Minibinder variants against antibiotic biosynthesis monooxygenase

An arginine on a helix of antibiotic biosynthesis monooxygenase marks the site studied here, which also takes in the loop after that helix. The binder is a helical miniprotein of 93 residues. All structures and outcomes are computed, not measured, so real binding may differ.

Target sequence: MDVVVRTYTGKGSKELFSLLEKHKAEVEKLMRAVKGFESYTLARSSDGEGGLSMTVCHDKAGTEESVKLAREWISKNAAGINVDAPKVSMGSIIIHATK

Starting binder sequence: SEEEELFLSYKALREGDPSSITGRQFRNAGKYYFQAVAQEKGADAERTRRFLNSPAAERLLREMFRAFRRIDEAAFRRLLSRLIDEFRRFMRQ

Predicted structure:
């Protein structure tokens, strides 16, 4: 299983997360359509100035697809906001534990 | 390729209502998408932002918007290739 974390800390990130919250059902539906989808978490940073997403997929092809879909959605829907691109961190999962 | 990935992203933007997209919205979306793809390929984020805010990049993005509005795919591809070439030149400095 593979993970991708997208961290938004730059220009427009606060406004972006307000937009993402407004459209959260659409964003969830988009991510669930990714081949090999396992989980998606979208969270504001504690200071409220930005946030992050974490996507877990069966393999790297799934996490790469999720990055492309998120990029496309944001470019289309956040065009009214001057948004800096996120830091993207990818990895192979060693431990994936849930309750 | 980087060029083809960026072209497909701009094409997807057209699939909405292109007549409703302003030049500023097009440039914002274009800068975001270019920065995102470049960073995924390992480019430095701050240097990429400096390039995208340069007068040369701003001019090319405006020309790309005009090609986008008139649905001139050949002109758009040519302008995108020039933007990528200018970016590569900027990054070699």
């Amino acid at each position: 299983m593979d993970v991708v974390v997208r961290t938004y800390t730059g220009k427009g990130s606060k406004e972006l997360f307000s937009l993402l919250e407004k459209h959260k059902a659409e964003v969830e539906k988009l991510m669930r359509a990714v081949k090999g989808f396992e989980s998606y978490t979208l969270a504001r940073s504690s200071d409220g100035e930005g946030g992050l997403s974490m996507t877990v997929c069966h393999d790297k092809a799934g996490t790469e697809e999720s990055v492309k879909l998120a990029r496309e959605w944001i470019s289309k829907n956040a065009a009214g906001i001057n948004v800096d691109a996120p830091k993207v961190s990818m990895g192979s999962i060693i431990i994936h534990a849930t309750k | 390729s980087e060029e083809e990935e960026l072209f497909l992203s701009y094409k997807a933007l057209r699939e909405g209502d292109p007549s409703s997209i302003t030049g500023r919205q097009f440039r914002n979306a274009g800068k975001y998408y270019f920065q995102a793809v470049a960073q995924e390929k390992g480019a430095d984020a701050e240097r990429t932002r400096r390039f995208l805010n340069s007068p040369a990049a701003e001019r090319l993005l405006r020309e790309m918007f005009r090609a986008f509005r008139r649905i001139d795919e050949a002109a758009f591809r040519r302008l995108l290739s020039r933007l990528i070439d200018e970016f590569r030149r900027f990054m070699r400095q």

That target arginine, Arg71, faces the binder's second helix. Each variant edits the binder and is compared with the best design so far. Edits are carried forward only where stated.

1. What happens on changing tyrosine 32 to isoleucine? This second-helix tyrosine rests against target Arg71, Ile74, Ser75 and the loop from Val83 to Pro86. Result: Computed binding goes down sharply, and the binder cannot be placed reliably. A short, branched side chain probably cannot span helix and loop as the ring does.

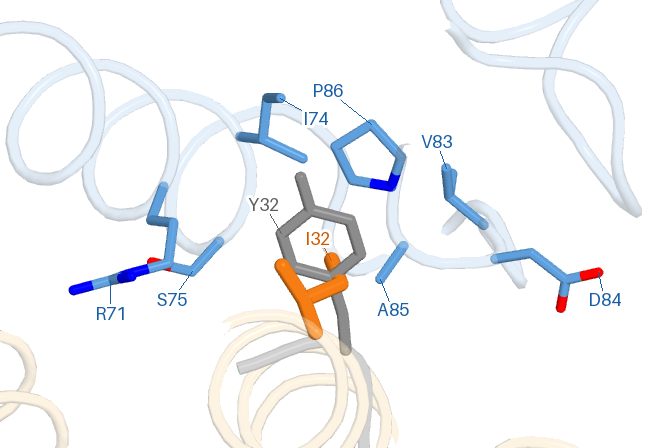
Tyrosine 32 to isoleucine near target Arg71, Ile74 and Val83 to Pro86, with the old side chain gray, the new one orange and target residues blue. Throughout, dashed lines are the polar contacts of just the one model drawn; a bond that most other predictions lack is treated as absent in the text.

2. What follows from changing alanine 36 to glutamate, where the second helix touches target Arg71? Result: Predicted binding is much stronger, and the edit is carried forward. Glu36 forms salt bridges with target Arg6 and Arg71 and lies against Pro86. An acid likely suits this spot because it can reach both positive charges.

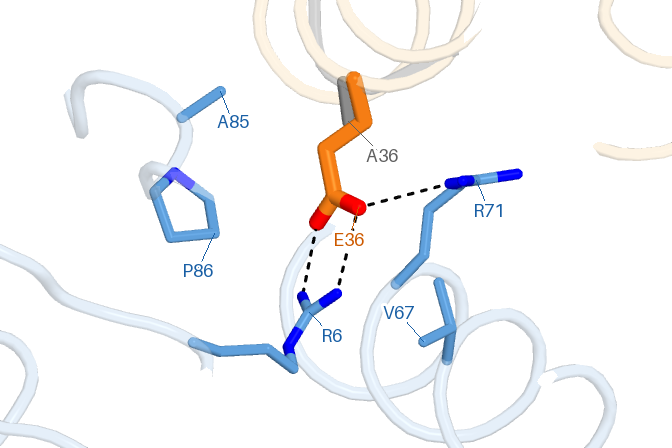
Alanine 36 to glutamate, with target Arg6, Arg71 and Pro86.

3. How does tyrosine 32 to arginine fare? Besides its packing, the tyrosine now hydrogen-bonds to target Arg6. Result: Predicted binding is far weaker. Arg32 bonds to the target's Val83 backbone but leaves Arg6, Pro86 and the helix untouched, and contacts shift elsewhere. Length alone seems no substitute for the ring.

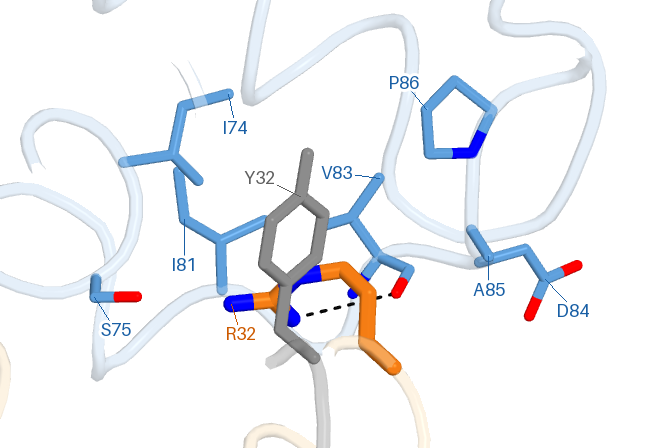
Tyrosine 32 to arginine, with target Ile74, Ser75 and Val83 to Pro86.

4. Does aspartate 85 to glutamate matter, at a fifth-helix position with no lasting target contact? Result: Computed binding is essentially unchanged, and the edit is not kept. The longer acid also stays clear of the target, which probably explains why.

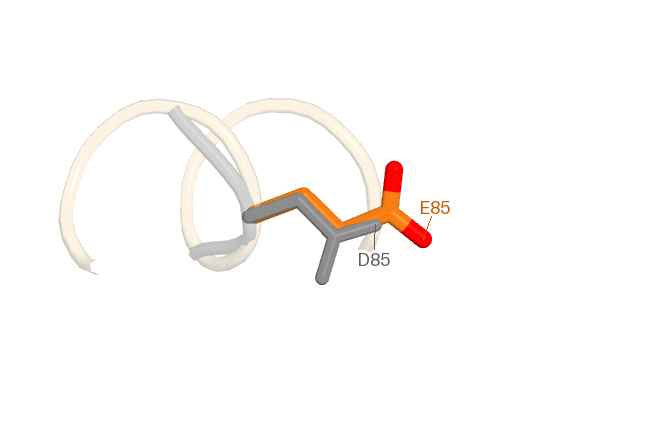
Aspartate 85 to glutamate, with no target residue near enough to draw.

5. What does arginine 49 to asparagine do? From the third helix, the arginine forms a salt bridge with target Asp84. Result: Computed binding goes down steeply. Asn49 has no steady partner on the target, presumably because it is short and uncharged.

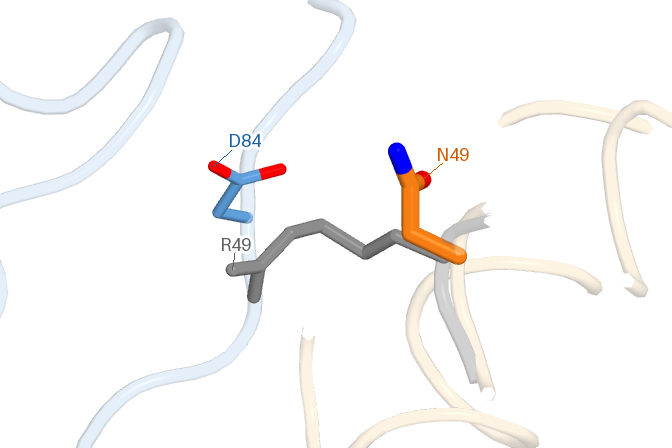
Arginine 49 to asparagine, with target Asp84.

6. What comes of asparagine 28 to tryptophan? This second-helix residue hydrogen-bonds to the target's Ala79 backbone and touches Asn82. Result: Predicted binding is much weaker, with no dependable model of the complex. The large ring may not fit so close to the loop.

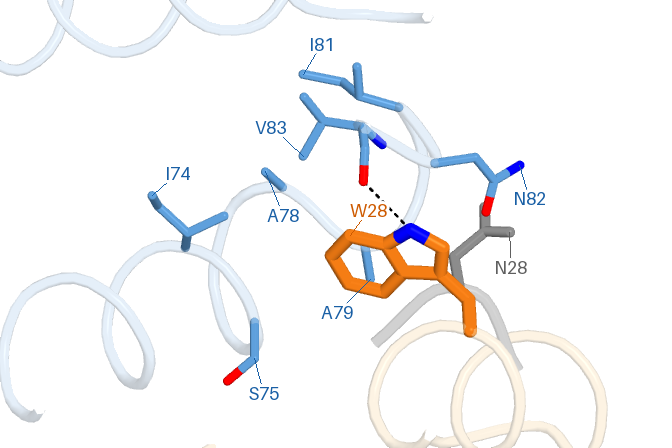
Asparagine 28 to tryptophan, with target Ala79, Ile81 and Asn82.

7. How do glutamine 25 to tryptophan and glutamine 35 to valine act together? On the second helix, Gln25 touches target Ala79, and Gln35 hydrogen-bonds to the target's Ala85 backbone. Result: Computed binding goes far down, and the binder's position becomes uncertain. Valine's side chain cannot hydrogen-bond and tryptophan adds bulk, so either edit could be responsible.

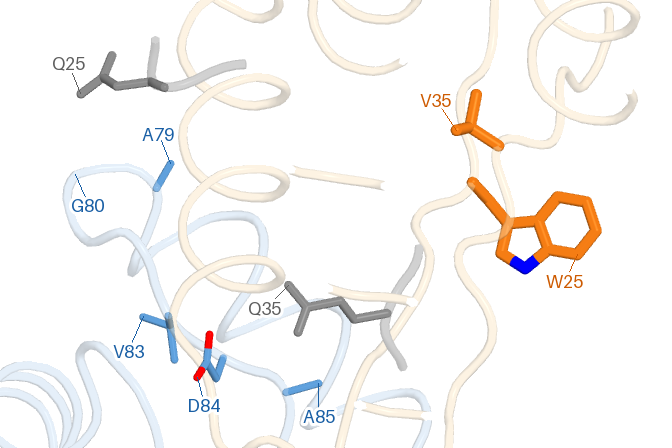
Glutamine 25 to tryptophan and glutamine 35 to valine, laid onto the earlier pose, with target Ala79 and Ala85.

8. What about glutamine 35 to asparagine, which shortens the amide side chain that bonds to target Ala85? Result: Predicted binding is far weaker. Asn35 still touches Ala85 but loses the hydrogen bond, and binder Asn28 loses its bond to target Ala79. The amide apparently needs glutamine's reach.

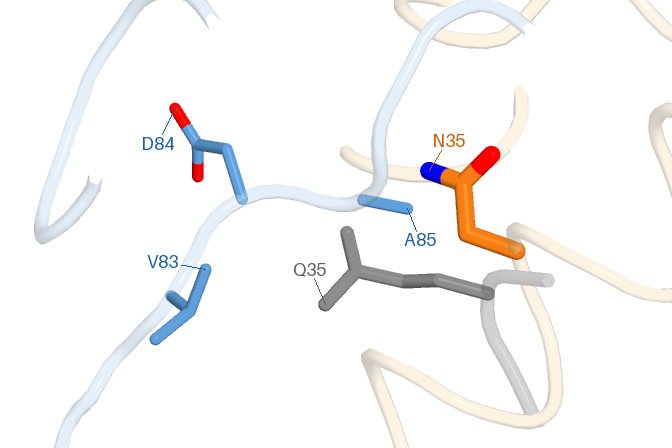
Glutamine 35 to asparagine, with target Val83, Asp84 and Ala85.

9. What is the effect of glutamate 36 to asparagine, replacing the partner of target Arg6 and Arg71? Result: Computed binding goes down heavily. Asn36 touches Arg71 but forms neither salt bridge, suggesting that charge, reach or both matter here.

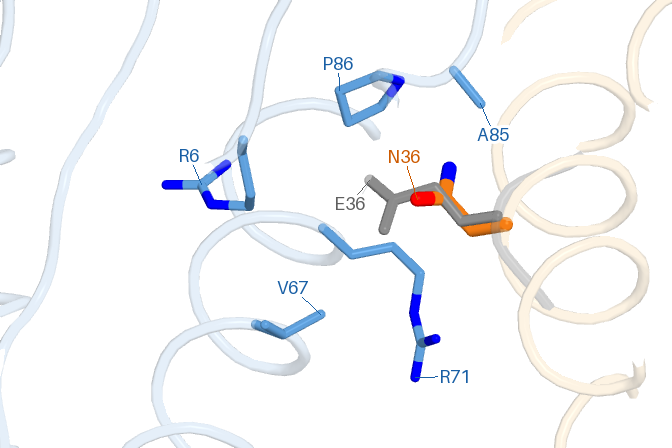
Glutamate 36 to asparagine, with target Arg6, Arg71 and Pro86.

10. What if asparagine 28 to methionine comes with arginine 49 to histidine? The old residues bond to target Ala79 and Asp84, respectively. Result: Predicted binding is much weaker, and no trustworthy arrangement emerges. Methionine lacks the amide and histidine is mostly neutral, so both links may suffer, though their effects cannot be separated.

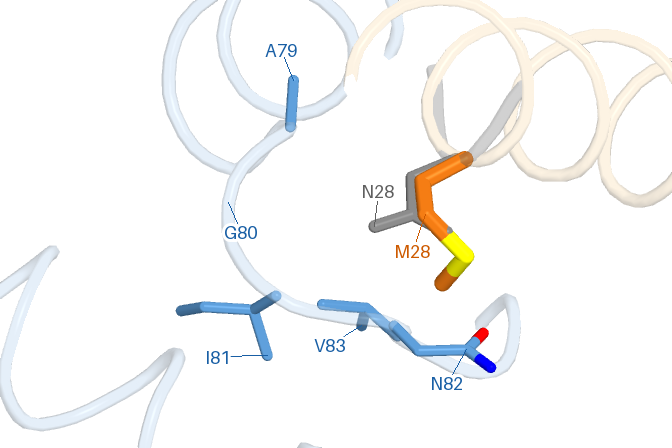
Asparagine 28 to methionine, laid onto the earlier pose, with target Ala79 to Val83.

11. How does the design respond to glutamate 36 to methionine plus glutamate 40 to glutamine? Both second-helix acids pair with target Arg71, and Glu36 also with Arg6. Result: Computed binding goes down sharply. Met36 lies against target Arg71, Ala85 and Pro86, while Gln40 only grazes Arg71. Packing seemingly cannot make up for the lost salt bridges.

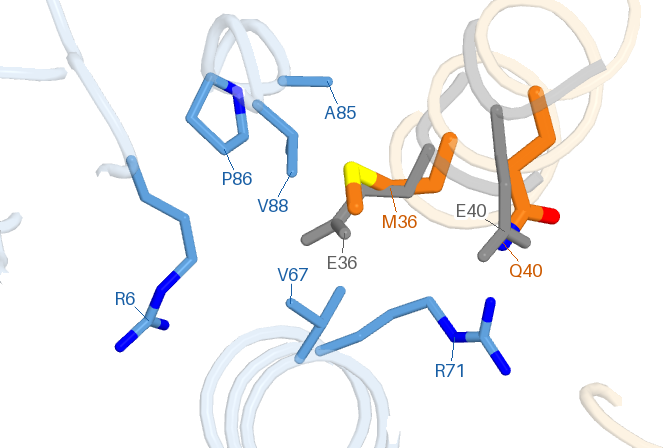
Glutamate 36 to methionine and glutamate 40 to glutamine, with target Arg6, Arg71 and Pro86.

12. What does glutamate 40 to lysine bring, in place of a salt bridge to target Arg71? Result: Predicted binding is far weaker, with no reliable placement of the binder. Lysine probably repels the arginine that glutamate attracts.

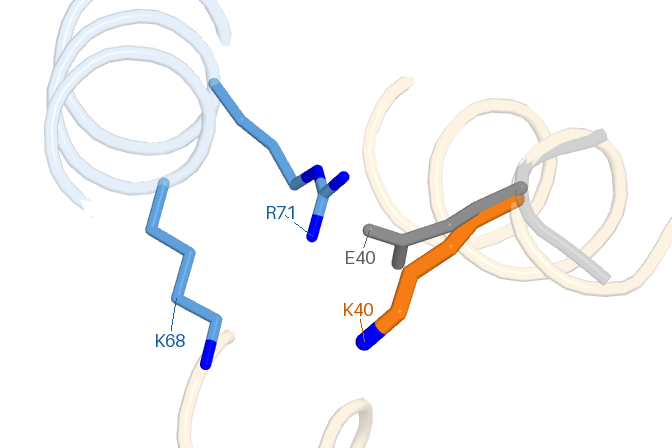
Glutamate 40 to lysine, laid onto the earlier pose, with target Lys68 and Arg71.

13. How does asparagine 28 to serine compare, at the contact with target Ala79 and Asn82? Result: Computed binding goes down, though less than with tryptophan. Ser28 hydrogen-bonds to the backbone of target Gly80 and Ile81 instead. A small polar residue still engages the loop, but asparagine appears to fit it better.

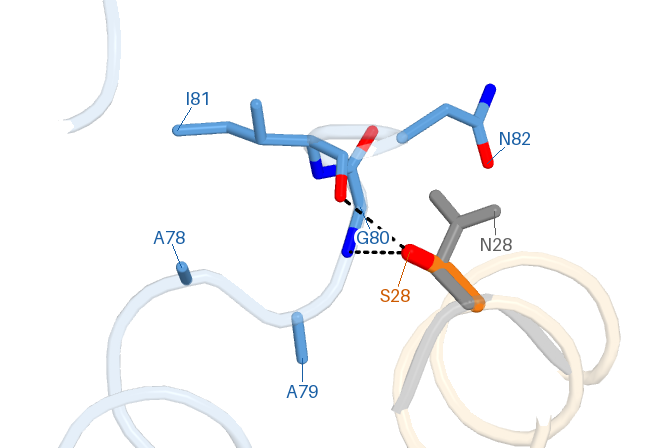
Asparagine 28 to serine, with target Ala79, Gly80 and Ile81.

14. What happens with glutamine 35 to methionine, a side chain of similar length, at the hydrogen bond to target Ala85? Result: Predicted binding is weaker. Met35 only brushes Ala85, and binder Arg49 loses its packing against target Asp84. Length without the amide seems insufficient.

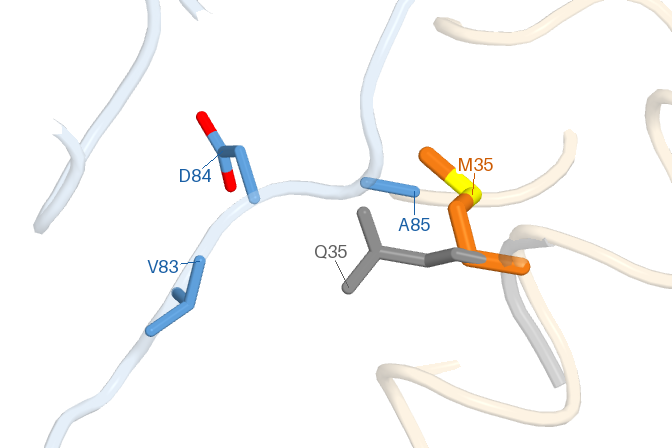
Glutamine 35 to methionine, with target Asp84 and Ala85.

15. What do glutamine 35 to histidine and arginine 49 to histidine do jointly, replacing the partners of target Ala85 and Asp84? Result: Computed binding goes down steeply. His35 touches Ala85 without a hydrogen bond, and His49 scarcely reaches Asp84. Both lost polar links plausibly contribute.

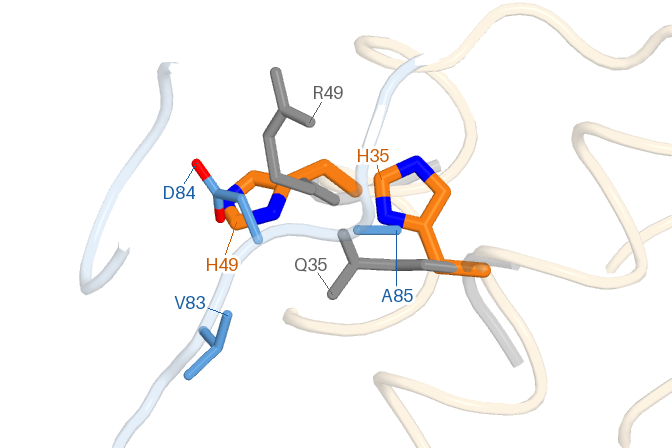
Glutamine 35 to histidine and arginine 49 to histidine, with target Asp84 and Ala85.

16. What follows from alanine 29 to tyrosine with valine 37 to tryptophan? On the second helix, Ala29 has a backbone hydrogen bond to target Ser75, and Val37 rests on target Arg71. Result: Predicted binding is much weaker, and the modelled complex is uncertain. One or both rings may crowd the target's helix.

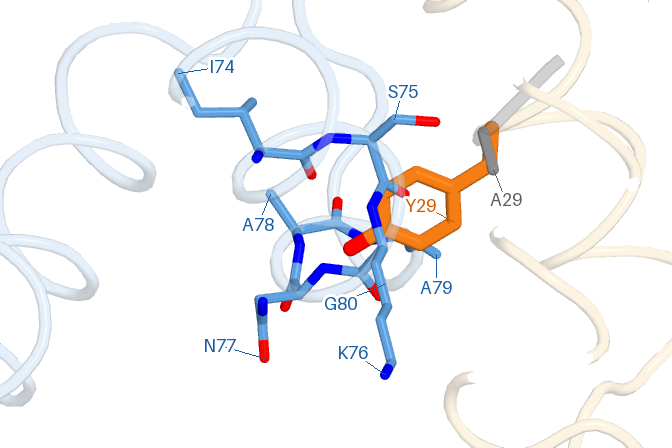
Alanine 29 to tyrosine, laid onto the earlier pose, with target Ile74 to Gly80.

17. Does alanine 12 to leucine matter, at a first-helix position with no lasting target contact? Result: Computed binding goes up, and the edit is carried forward. Leu12 reaches target Glu72, while binder Leu13 and Tyr32 lose contact with target Lys76 and Arg71, respectively. The leucine probably helps by covering the nonpolar stem of Glu72.

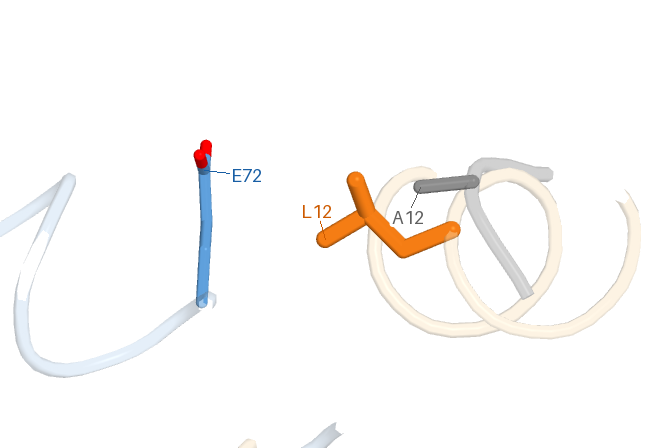
Alanine 12 to leucine, with target Glu72.

18. How do glutamine 35 to arginine and glutamate 40 to tyrosine fare, replacing residues that bond to target Ala85 and Arg71? Result: Predicted binding is far weaker, leaving the binder's position in doubt. Losing the amide, the acid or both is the likely cause, since each position is sensitive alone.

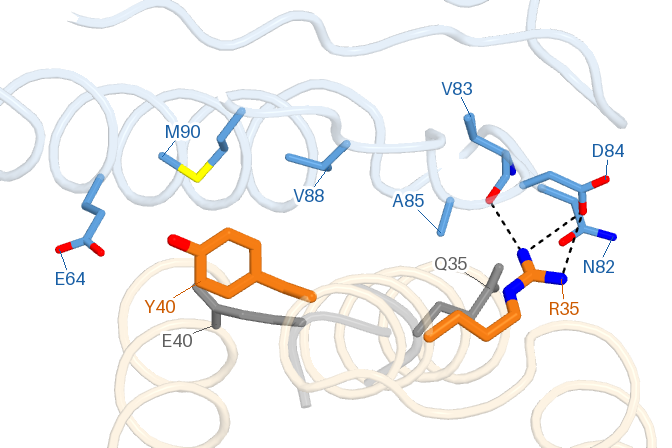
Glutamine 35 to arginine and glutamate 40 to tyrosine, with target Glu64, Asp84, Ala85 and Val88.

19. What comes of leucine 8 to arginine with serine 9 to isoleucine? On the first helix, Leu8 grazes target Glu72, and Ser9 has no steady target contact. Result: Predicted binding is stronger, and both edits are kept. Arg8 forms a salt bridge with Glu72, and Ile9 brushes target Ser75. Binder Glu5 now pairs with target Arg71 and binder Leu12 reaches target Lys76, while the second helix loses contacts with Ser75 and Glu72. The new charge pairing may explain the gain, but neither edit is tested alone.

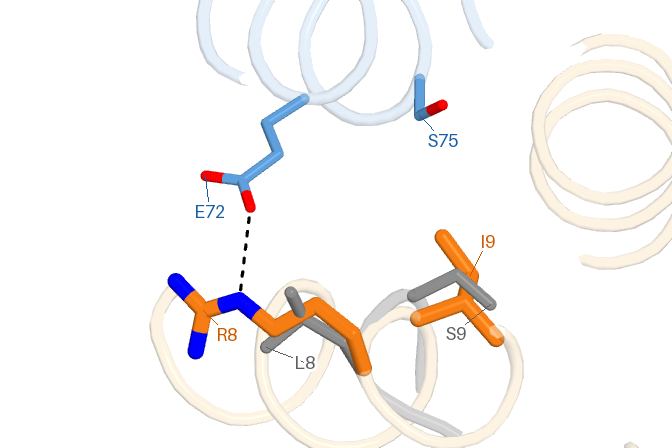
Leucine 8 to arginine and serine 9 to isoleucine, with target Glu72 and Ser75.

The best design overall is variant 19, which carries Arg8, Ile9, Leu12 and Glu36. Its predicted binding is much stronger than that of the start.

Final binder sequence: SEEEELFRIYKLLREGDPSSITGRQFRNAGKYYFQEVAQEKGADAERTRRFLNSPAAERLLREMFRAFRRIDEAAFRRLLSRLIDEFRRFMRQ

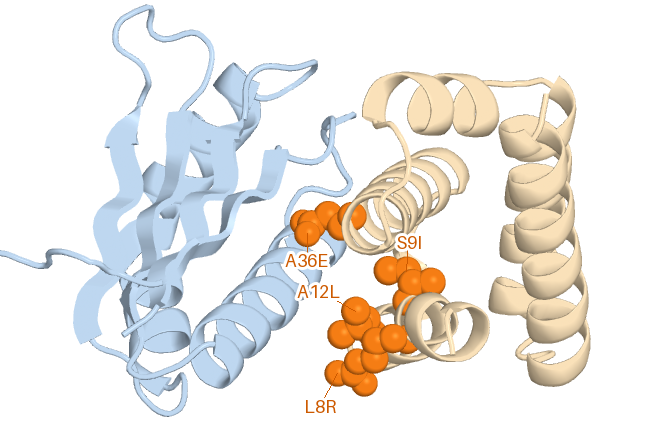
The final complex, with the target pale blue, the binder pale orange and side chains that differ from the start as orange spheres.

Against this target, the predictions favor a binder whose second helix carries most of the interface. They favor glutamate at 36 for target Arg6 and Arg71, glutamate at 40 for Arg71, and tyrosine at 32 between the target's helix and loop. Among the residues tried, binder Asn28 and Gln35 best match the loop's backbone, and binder Arg49 best matches target Asp84. On the first helix, leucine at 12 and the combination of Arg8 and Ile9 add predicted strength around target Glu72.

The predictions disfavor neutralizing or reversing the paired charges, removing the ring at binder position 32, and replacing the side chains at 28 and 35, even with similar ones. Large rings at 25, 29 and 37 also call for caution, although each is seen only alongside another edit.